The target is the Nitrososphaera output domain-containing protein.

Target sequence: MVDAETLAEAILDSLKEIFGPPVFHSLMELIAEDYLGEMDARTAIIERPDLFERAFVGLLGEAGKKILADICEGLCAEFLLDENAADLKTGDLAECMAIIIPKS

Starting nanobody, numbered sequentially along the chain: EVQLQASGGGFVQPGGSLRLSCAASGYDLSSYGMGWFRQAPGKEREFVSAISAGSGGTTYYADSVKGRFTISRDNSKNTVYLQMNSLRAEDTATYYCAPWVEGLPPEVLIKLGYWGQGTQVTVSS

Backbone model:
Amino acid sequence: MVDAETLAEAILDSLKEIFGPPVFHSLMELIAEDYLGEMDARTAIIERPDLFERAFVGLLGEAGKKILADICEGLCAEFLLDENAADLKTGDLAECMAIIIPKS
Amino acid sequence: EVQLQASGGGFVQPGGSLRLSCAASGYDLSSYGMGWFRQAPGKEREFVSAISAGSGGTTYYADSVKGRFTISRDNSKNTVYLQMNSLRAEDTATYYCAPWVEGLPPEVLIKLGYWGQGTQVTVSS
């Protein structure tokens, strides 16, 4: 079973691998302080992935878009077990998570 | 804690050479990259050169230094070097090293505060 917390952990792990732990931690704090108000990055990914993506892309521009798109593509490949995961291309983090999380 | 120590600056005549070093701790150069930036008095910091992670590493240079500067690294010493040849007066600046991640804008790197003390390079006849 895949839920928002599992996906948030996978997204954060991917970002940490891309940036390295010291840059990752500083970057997540900057995003939270300057863009997310009182919400930390993990909570934003779980509860408001649209807001997290807006903040992340607002800070990193086109590079941020590509990073999130690549992460979404990898998540779809891993959790949907879909051989056509590349055909589920979305630049929208919230949409990606909604596709992966099963509905009750 | 990431610590970056730039050194090797000095006073040199036009046409001369200097080699800068950036020793890193808490930041693994075999896994992540490093960049050089410089700032002349009254000017904004600007990108000079970068080397990506991995064996060999891809190198990047600002147009103003291509052919004159060479970036390299020694992963066993966790150190990045900038060999500066054919130095000109306009190369006078404080030189800084900072983490470099492919795709991360330099402006964001400035906000993260990994600058440390720079090393002064002065080129004058």

All structures and binding changes described here are predictions from a computational model, not measurements.

## Step 1: Three CDR3 leucines

The binder changes are L104->V, L109->P and L112->Y. L104 rests against the target's F19 and L60, L112 lies against its S26 and L27, and L109 has no stable contact.

The variant shows reduced predicted binding, so the starting design remains the current lead. The model cannot place it reliably, leaving no contacts to explain the loss. Proline may constrain the loop or tyrosine may crowd the target, but neither is tested alone.

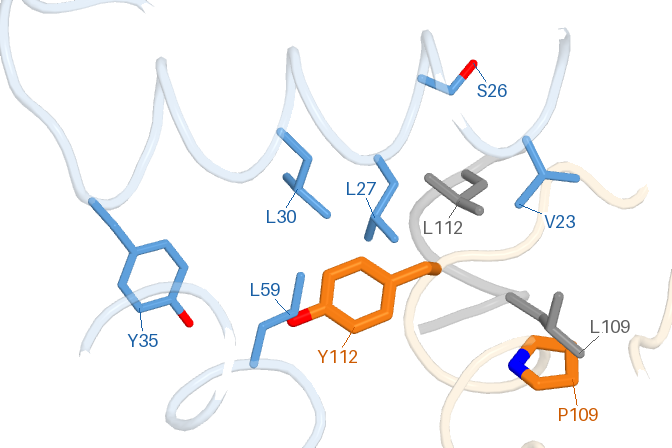
L112->Y and L109->P laid onto the earlier pose near target S26, L27 and L30, with old side chains gray, new ones orange and target residues blue. Dashes in these pictures mark polar contacts in a single prediction; the text counts only contacts that most of the models share.

## Step 2: Positions 101, 111 and 112

CDR3 receives V101->W, K111->R and L112->H. V101 touches the target's F19, K111 only grazes its L59, and L112 meets its S26 and L27.

According to the prediction, this variant binds better, and it becomes the current lead. The binder shifts position. W101 contacts target I18, F19 and I67 and hydrogen-bonds to the I18 backbone. R111 lies against target L30 and forms salt bridges with E33 and D34. H112 touches target S26, E29 and L30, hydrogen-bonding to E29 and E33 and, through its backbone, to S26. In CDR1, Y32 gains a hydrogen bond to the target's E17 backbone.

Arginine and histidine plausibly suit the acidic helix face, while tryptophan covers a hydrophobic patch. The three changes share the credit.

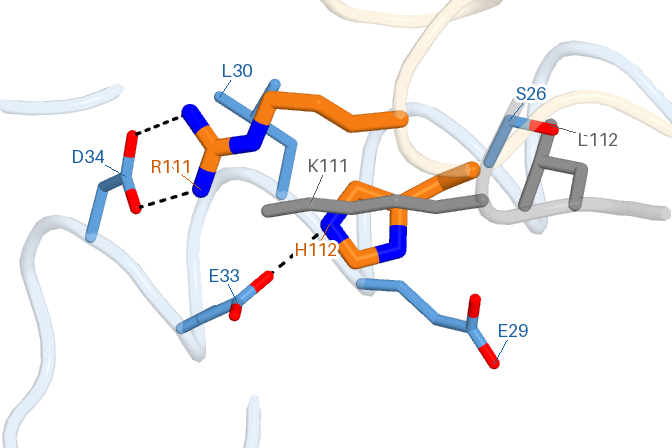
L112->H and K111->R beside target S26, E29, L30, E33 and D34, with the old binder laid onto the new pose.

## Step 3: Positions 105 and 108

Next come P105->L and V108->M in CDR3. In the current lead, P105 touches the target's L59, and V108 sits against its S26, L27 and L30.

Here the predicted binding is much weaker, and both changes are dropped. The binder moves, L105 has no lasting contact, and M108 reaches target L30 and L59. R111 loses its salt bridge to target E33, and H112 its hydrogen bond to E29. The rigid proline and compact valine may help hold the loop where those polar contacts can form.

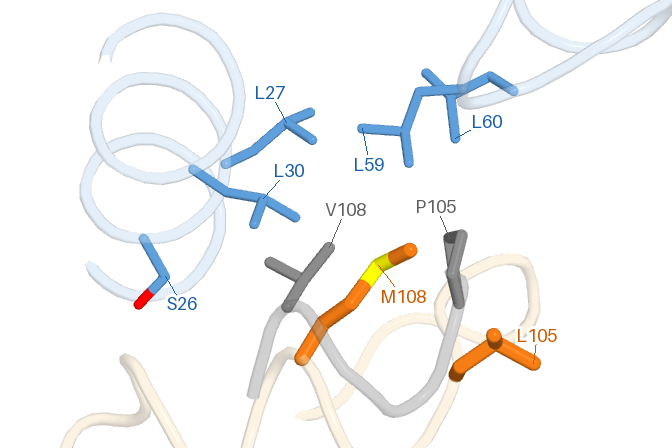
V108->M and P105->L near target S26, L27, L30, L59 and L60.

## Step 4: Positions 32 and 111

This step pairs Y32->H in CDR1 with R111->E in CDR3. Y32 bonds to the target's E17 backbone and covers F19 and G20, while R111 pairs with its E33 and D34.

Against the target, this form is predicted to perform far worse than the current lead, which stays. No dependable complex emerges. Glutamate would bring a negative charge toward two acidic residues, and histidine may be too short to make the tyrosine's hydrogen bond.

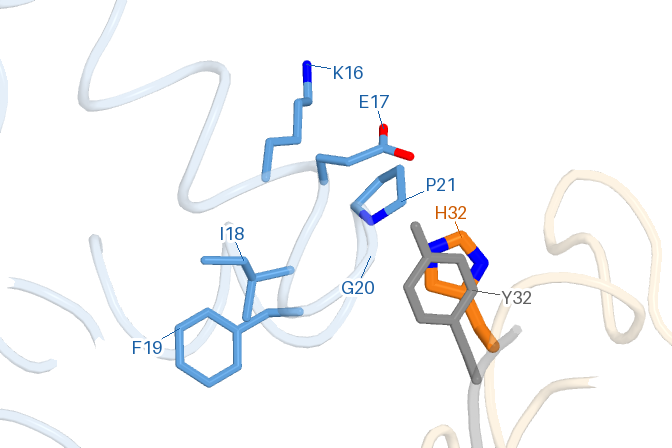
Y32->H beside target E17, F19 and G20.

## Step 5: Positions 27 and 104

The changes are Y27->F in CDR1 and L104->F in CDR3. Y27 leans on the target's P22, and L104 now touches its V23.

With these changes, the modelled complex seems much more loosely bound, and neither is kept. The binder's placement is uncertain. Phenylalanine may be too bulky at 104, although the missing hydroxyl at 27 could also matter.

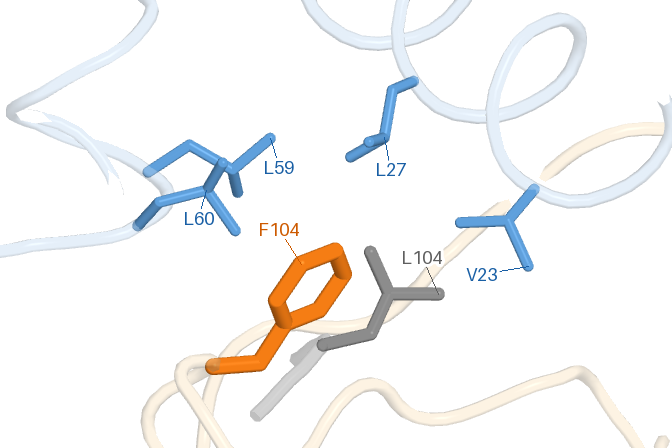
L104->F near target V23, L27, L59 and L60.

## Step 6: Positions 32 and 111 again

The binder takes Y32->F and R111->K, altering the residues that bond to the target's E17 backbone and to its E33 and D34.

All told, the variant is predicted to bind far more weakly and is set aside. Without a reliable structure, the cause can only be inferred. Phenylalanine keeps the ring but lacks the hydroxyl. Lysine keeps the charge but lacks arginine's broad guanidinium group, which is well suited to bridging two carboxylates.

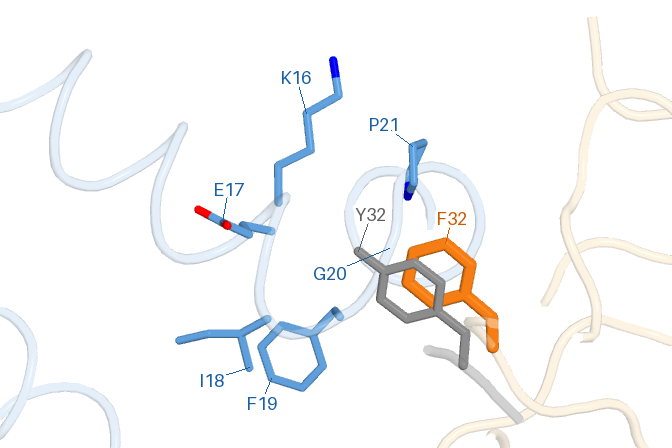
Y32->F beside target E17, F19 and G20.

## Step 7: Positions 27 and 111

Y27->L replaces the CDR1 ring that meets the target's P22. R111->H replaces the CDR3 side chain that spans its L30, E33 and D34.

The variant shows sharply reduced predicted binding, so the current lead stands. The model finds no convincing arrangement. Histidine is shorter than arginine and mostly uncharged at neutral pH, so it probably cannot sustain the salt bridges. Leucine also offers no flat face for the target's proline.

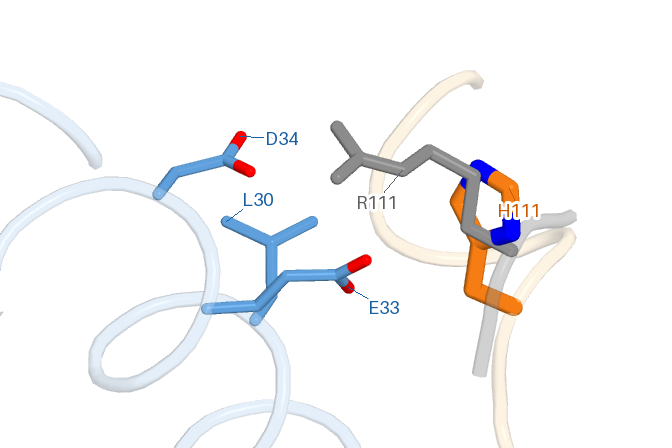
R111->H laid onto the earlier pose near target L30, E33 and D34.

## Step 8: Positions 27 and 103

Y27->L now accompanies G103->R in CDR3. Y27 contacts the target's P22, while G103 only brushes its L60.

According to the prediction, this variant binds much worse than the current lead, and it is discarded. Its position on the target is unresolved. Arginine may not fit where glycine sat, or the loop may need glycine's flexibility. Since Y27->L appears in both this loss and the previous one, it too is suspect.

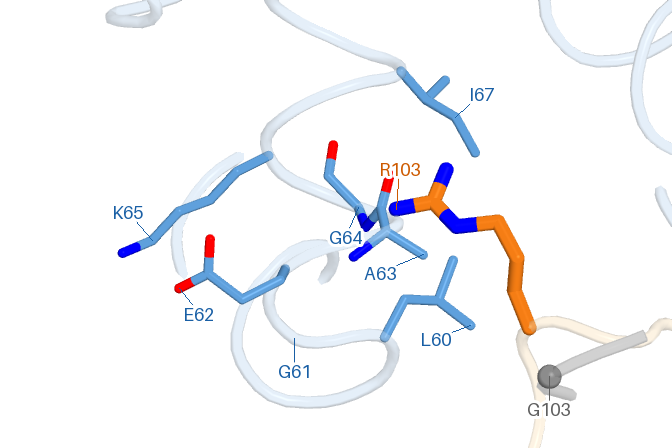
G103->R laid onto the earlier pose near target L60 through K65 and I67.

## Step 9: Positions 99 and 111

P99->W and R111->K both fall in CDR3. P99 sits against the target's P22, and R111 engages its L30, E33 and D34.

This time, too, computed binding is far weaker, and the current lead is retained. There is no trustworthy complex to inspect. Tryptophan could crowd the target helix, but lysine at 111 also featured in step 6 and may contribute.

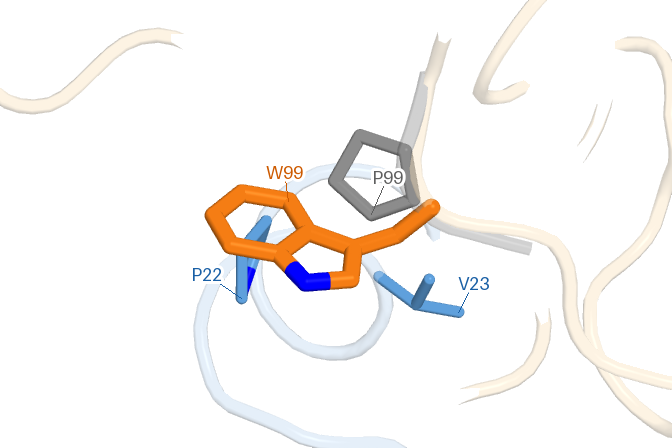
P99->W laid onto the earlier pose beside target P22 and V23.

## Step 10: Positions 104 and 111

The CDR3 changes are L104->E and R111->G. L104 touches the target's V23, and R111 supplies the salt bridges to its E33 and D34.

Against the target, this form is expected to perform far below the current lead, and it goes no further. The model cannot settle on a placement. Glutamate would put a charge against a hydrophobic surface, while glycine removes the side chain that pairs with the acids. Either could be costly.

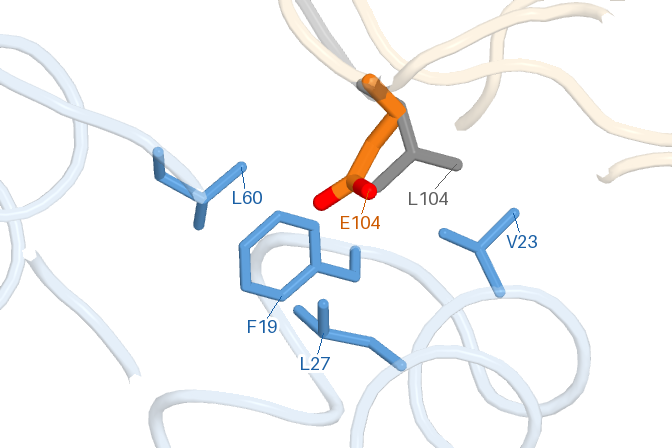
L104->E laid onto the earlier pose near target F19, V23, L27 and L60.

## Step 11: Positions 104 and 113

L104->V is combined with G113->H, both in CDR3. L104 contacts the target's V23, and G113 makes only glancing contact with its S26.

With this pair, the predicted complex seems more tightly bound, and the variant becomes the current lead. V104 fits against target F19 and L27. H113 covers target P22 and V23 and hydrogen-bonds to S26 through both backbone and side chain. Binder W101, V108 and Y114 add contacts with target V23, L59 and H25, respectively, though H112 loses its bond to E29.

A ring at 113 probably covers surface that glycine left bare, although its effect cannot be separated from the valine's. L104->V was also part of the loss in step 1, so a change can belong to a weaker design in one setting and a stronger one in another.

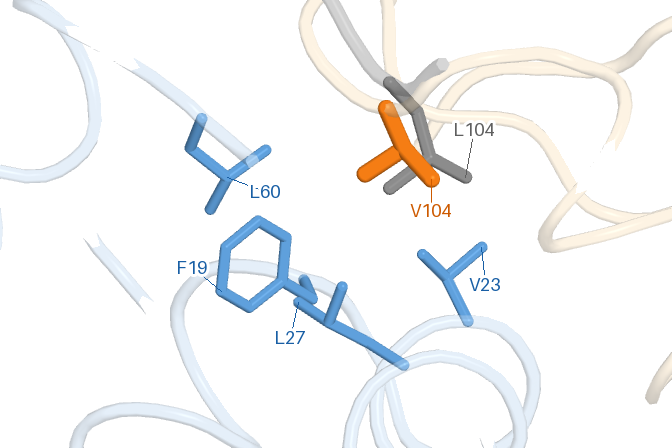
L104->V near target F19, V23, L27 and L60.

## Step 12: Positions 101 and 113

Two CDR3 rings are exchanged, W101->F and H113->Y. W101 touches the target's I18, F19, V23 and I67 and bonds to the I18 backbone. H113 meets its P22, V23 and S26.

All told, the variant is predicted to bind more strongly, and it takes over as the current lead. F101 retains target I18 and F19 but makes no hydrogen bond. Y113 keeps target P22 and the backbone bond to S26. Binder V108 and Y114 lose their recent contacts with target L59 and H25. The contacts do not explain the gain, though the new rings may simply fit more comfortably.

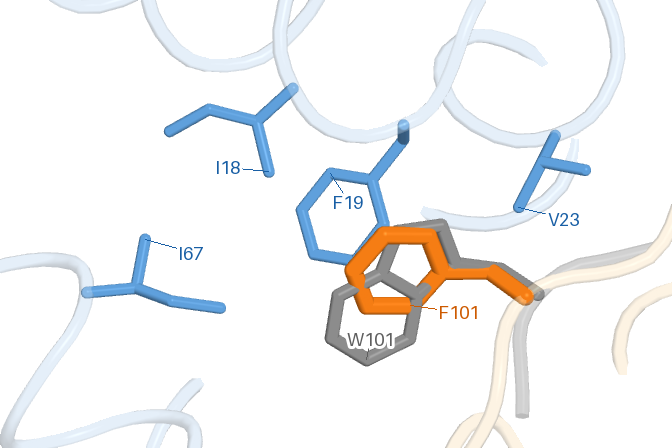
W101->F beside target I18, F19, V23 and I67.

## Step 13: Positions 101 and 112

The next CDR3 changes are F101->Y and H112->Q. F101 rests on the target's I18 and F19. In the current lead, H112 touches target L30 and hydrogen-bonds to S26, E29 and E33.

The variant shows greatly reduced predicted binding and is not carried forward. Y101 preserves the old contacts and adds target V23, whereas Q112 only skims S26. A few contacts form elsewhere, but binder Y113 leaves target P22. Losing the histidine's hydrogen bonds is the likeliest cause, though the change is not isolated.

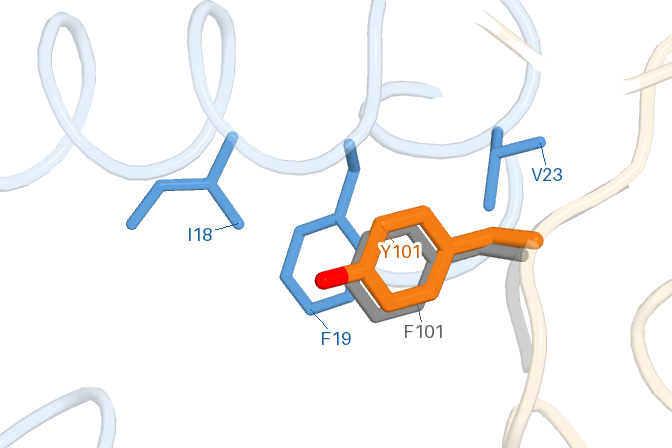
F101->Y beside target I18, F19 and V23.

## Step 14: Positions 104 and 109

V104->S and L109->I alter two hydrophobic CDR3 residues. V104 now nestles among the target's F19, V23 and L60, and L109 touches its V23.

According to the prediction, the variant binds far worse, leaving the current lead in place. No reliable binding geometry is found. Serine is probably too small and polar for this patch, and isoleucine's branch near the backbone may also disturb the loop.

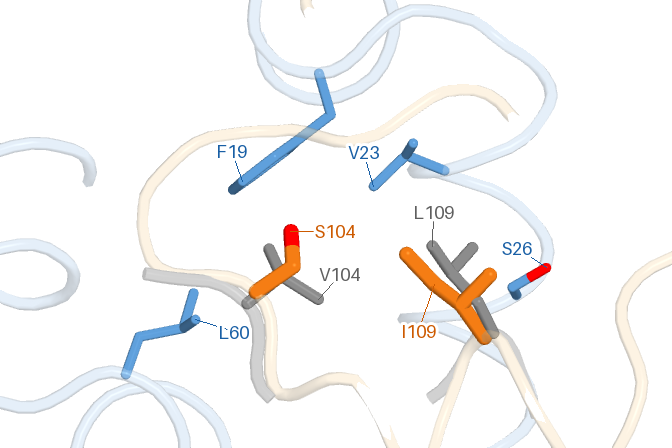
V104->S and L109->I laid onto the earlier pose near target F19, V23, S26 and L60.

## Step 15: Positions 101 and 112 again

CDR3 takes F101->I and H112->E. F101 contacts the target's I18 and F19, while H112 bonds to its S26, E29 and E33.

Predicted binding in this case is much weaker, and both changes are abandoned. The model gives no clear placement. Glutamate at 112 would likely be repelled by target E29 and E33, and isoleucine may cover the hydrophobic patch less well than a ring.

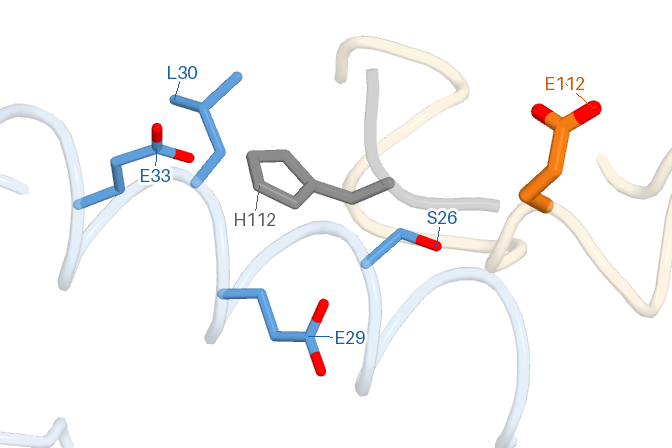
H112->E laid onto the earlier pose near target S26, E29, L30 and E33.

## Step 16: Positions 113 and 114

Y113->S and Y114->W lie at the end of CDR3. Y113 meets the target's P22 and bonds to S26 through its own backbone, while Y114 hardly reaches target E29.

Against the target, this form is computed to perform far worse than the current lead, which is kept. W114 reaches target P22, but S113 has no persistent contact. Neighboring H112 loses its backbone bond to target S26 and its packing against E29 and L30. A ring at 113 may help seat this whole stretch, or the larger tryptophan may displace it.

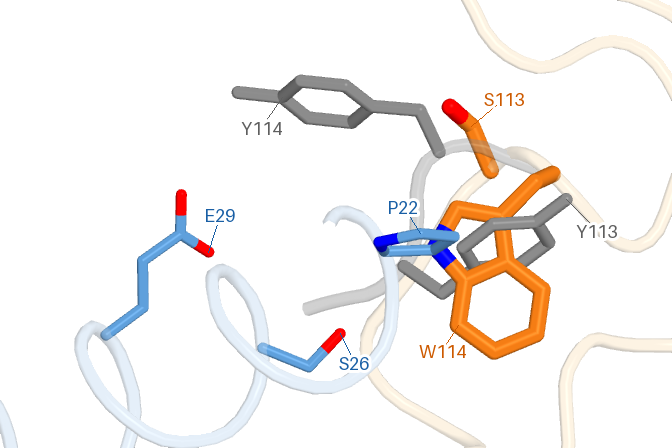
Y114->W and Y113->S near target P22, S26 and E29.

## Step 17: Positions 32, 99 and 104

Y32->F in CDR1 joins P99->Y and V104->L in CDR3. Y32 contacts the target's E17, F19 and G20, P99 its P22, and V104 its F19, V23 and L60.

With these changes, the modelled complex seems far more loosely bound, and the current lead stands. The binder shifts. F32 touches target F19 and A63 without the E17 bond, Y99 only grazes F19 and V23, and L104 moves to L59, forming a backbone-to-backbone hydrogen bond. Binder Y27, F101 and V108 lose target P22, I18 and S26, respectively. Added bulk and the missing hydroxyl may together unseat the loops.

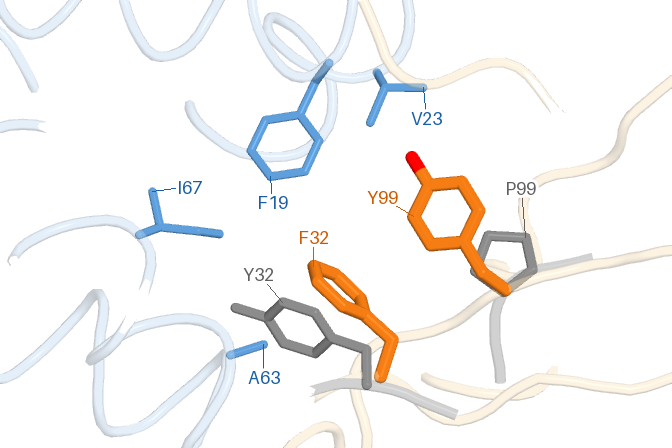
Y32->F and P99->Y near target F19, V23, A63 and I67, with the old binder laid onto the new pose.

## The resulting design

The best design comes from step 12 and differs from the start by V101->F, L104->V, K111->R, L112->H and G113->Y. It is predicted to bind far better than the starting nanobody, and its modelled interface is confident.

Final sequence: EVQLQASGGGFVQPGGSLRLSCAASGYDLSSYGMGWFRQAPGKEREFVSAISAGSGGTTYYADSVKGRFTISRDNSKNTVYLQMNSLRAEDTATYYCAPWFEGVPPEVLIRHYYWGQGTQVTVSS

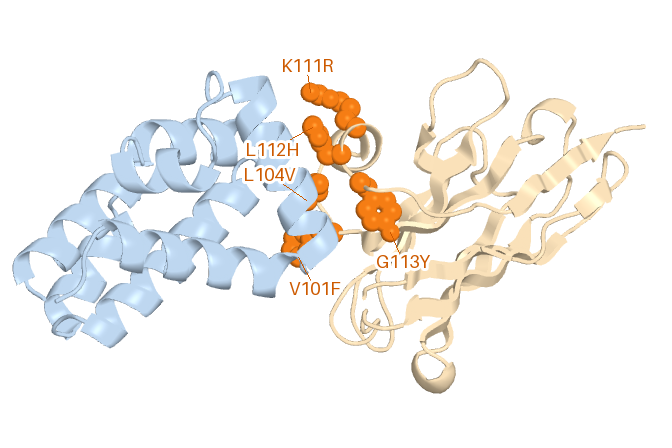
The final complex, with the target pale blue, the binder pale orange and side chains that differ from the start as orange spheres.

## What the target favors

The predictions favor a binder whose CDR3 covers the target's hydrophobic helical surface and also engages the acidic residues beside it. Because changes always come in groups, the preferences at individual positions are inferences.

On the hydrophobic side, the favored pattern is phenylalanine at binder position 101 against target I18 and F19, with a compact valine at 104 among F19, V23 and L60. Binder P105, V108 and L109 extend this coverage. Target P22 is surrounded by binder V2, Y27, P99 and Y113, and a ring at 113 appears useful. Tyrosine at binder position 32 supplies a hydrogen bond to the target's E17 backbone.

On the acidic side, the predictions favor arginine at binder position 111 for target E33 and D34, and histidine at 112 for E29 and E33, with the backbones of 112 and 113 bonding to target S26. Every variant that replaces this arginine or histidine fares much worse, even with lysine or glutamine.

The modelled results argue against negative charge at 111 or 112, polar or bulky side chains at 104, large replacements for the prolines at 99 and 105, and loss of the tyrosines at 27 and 32.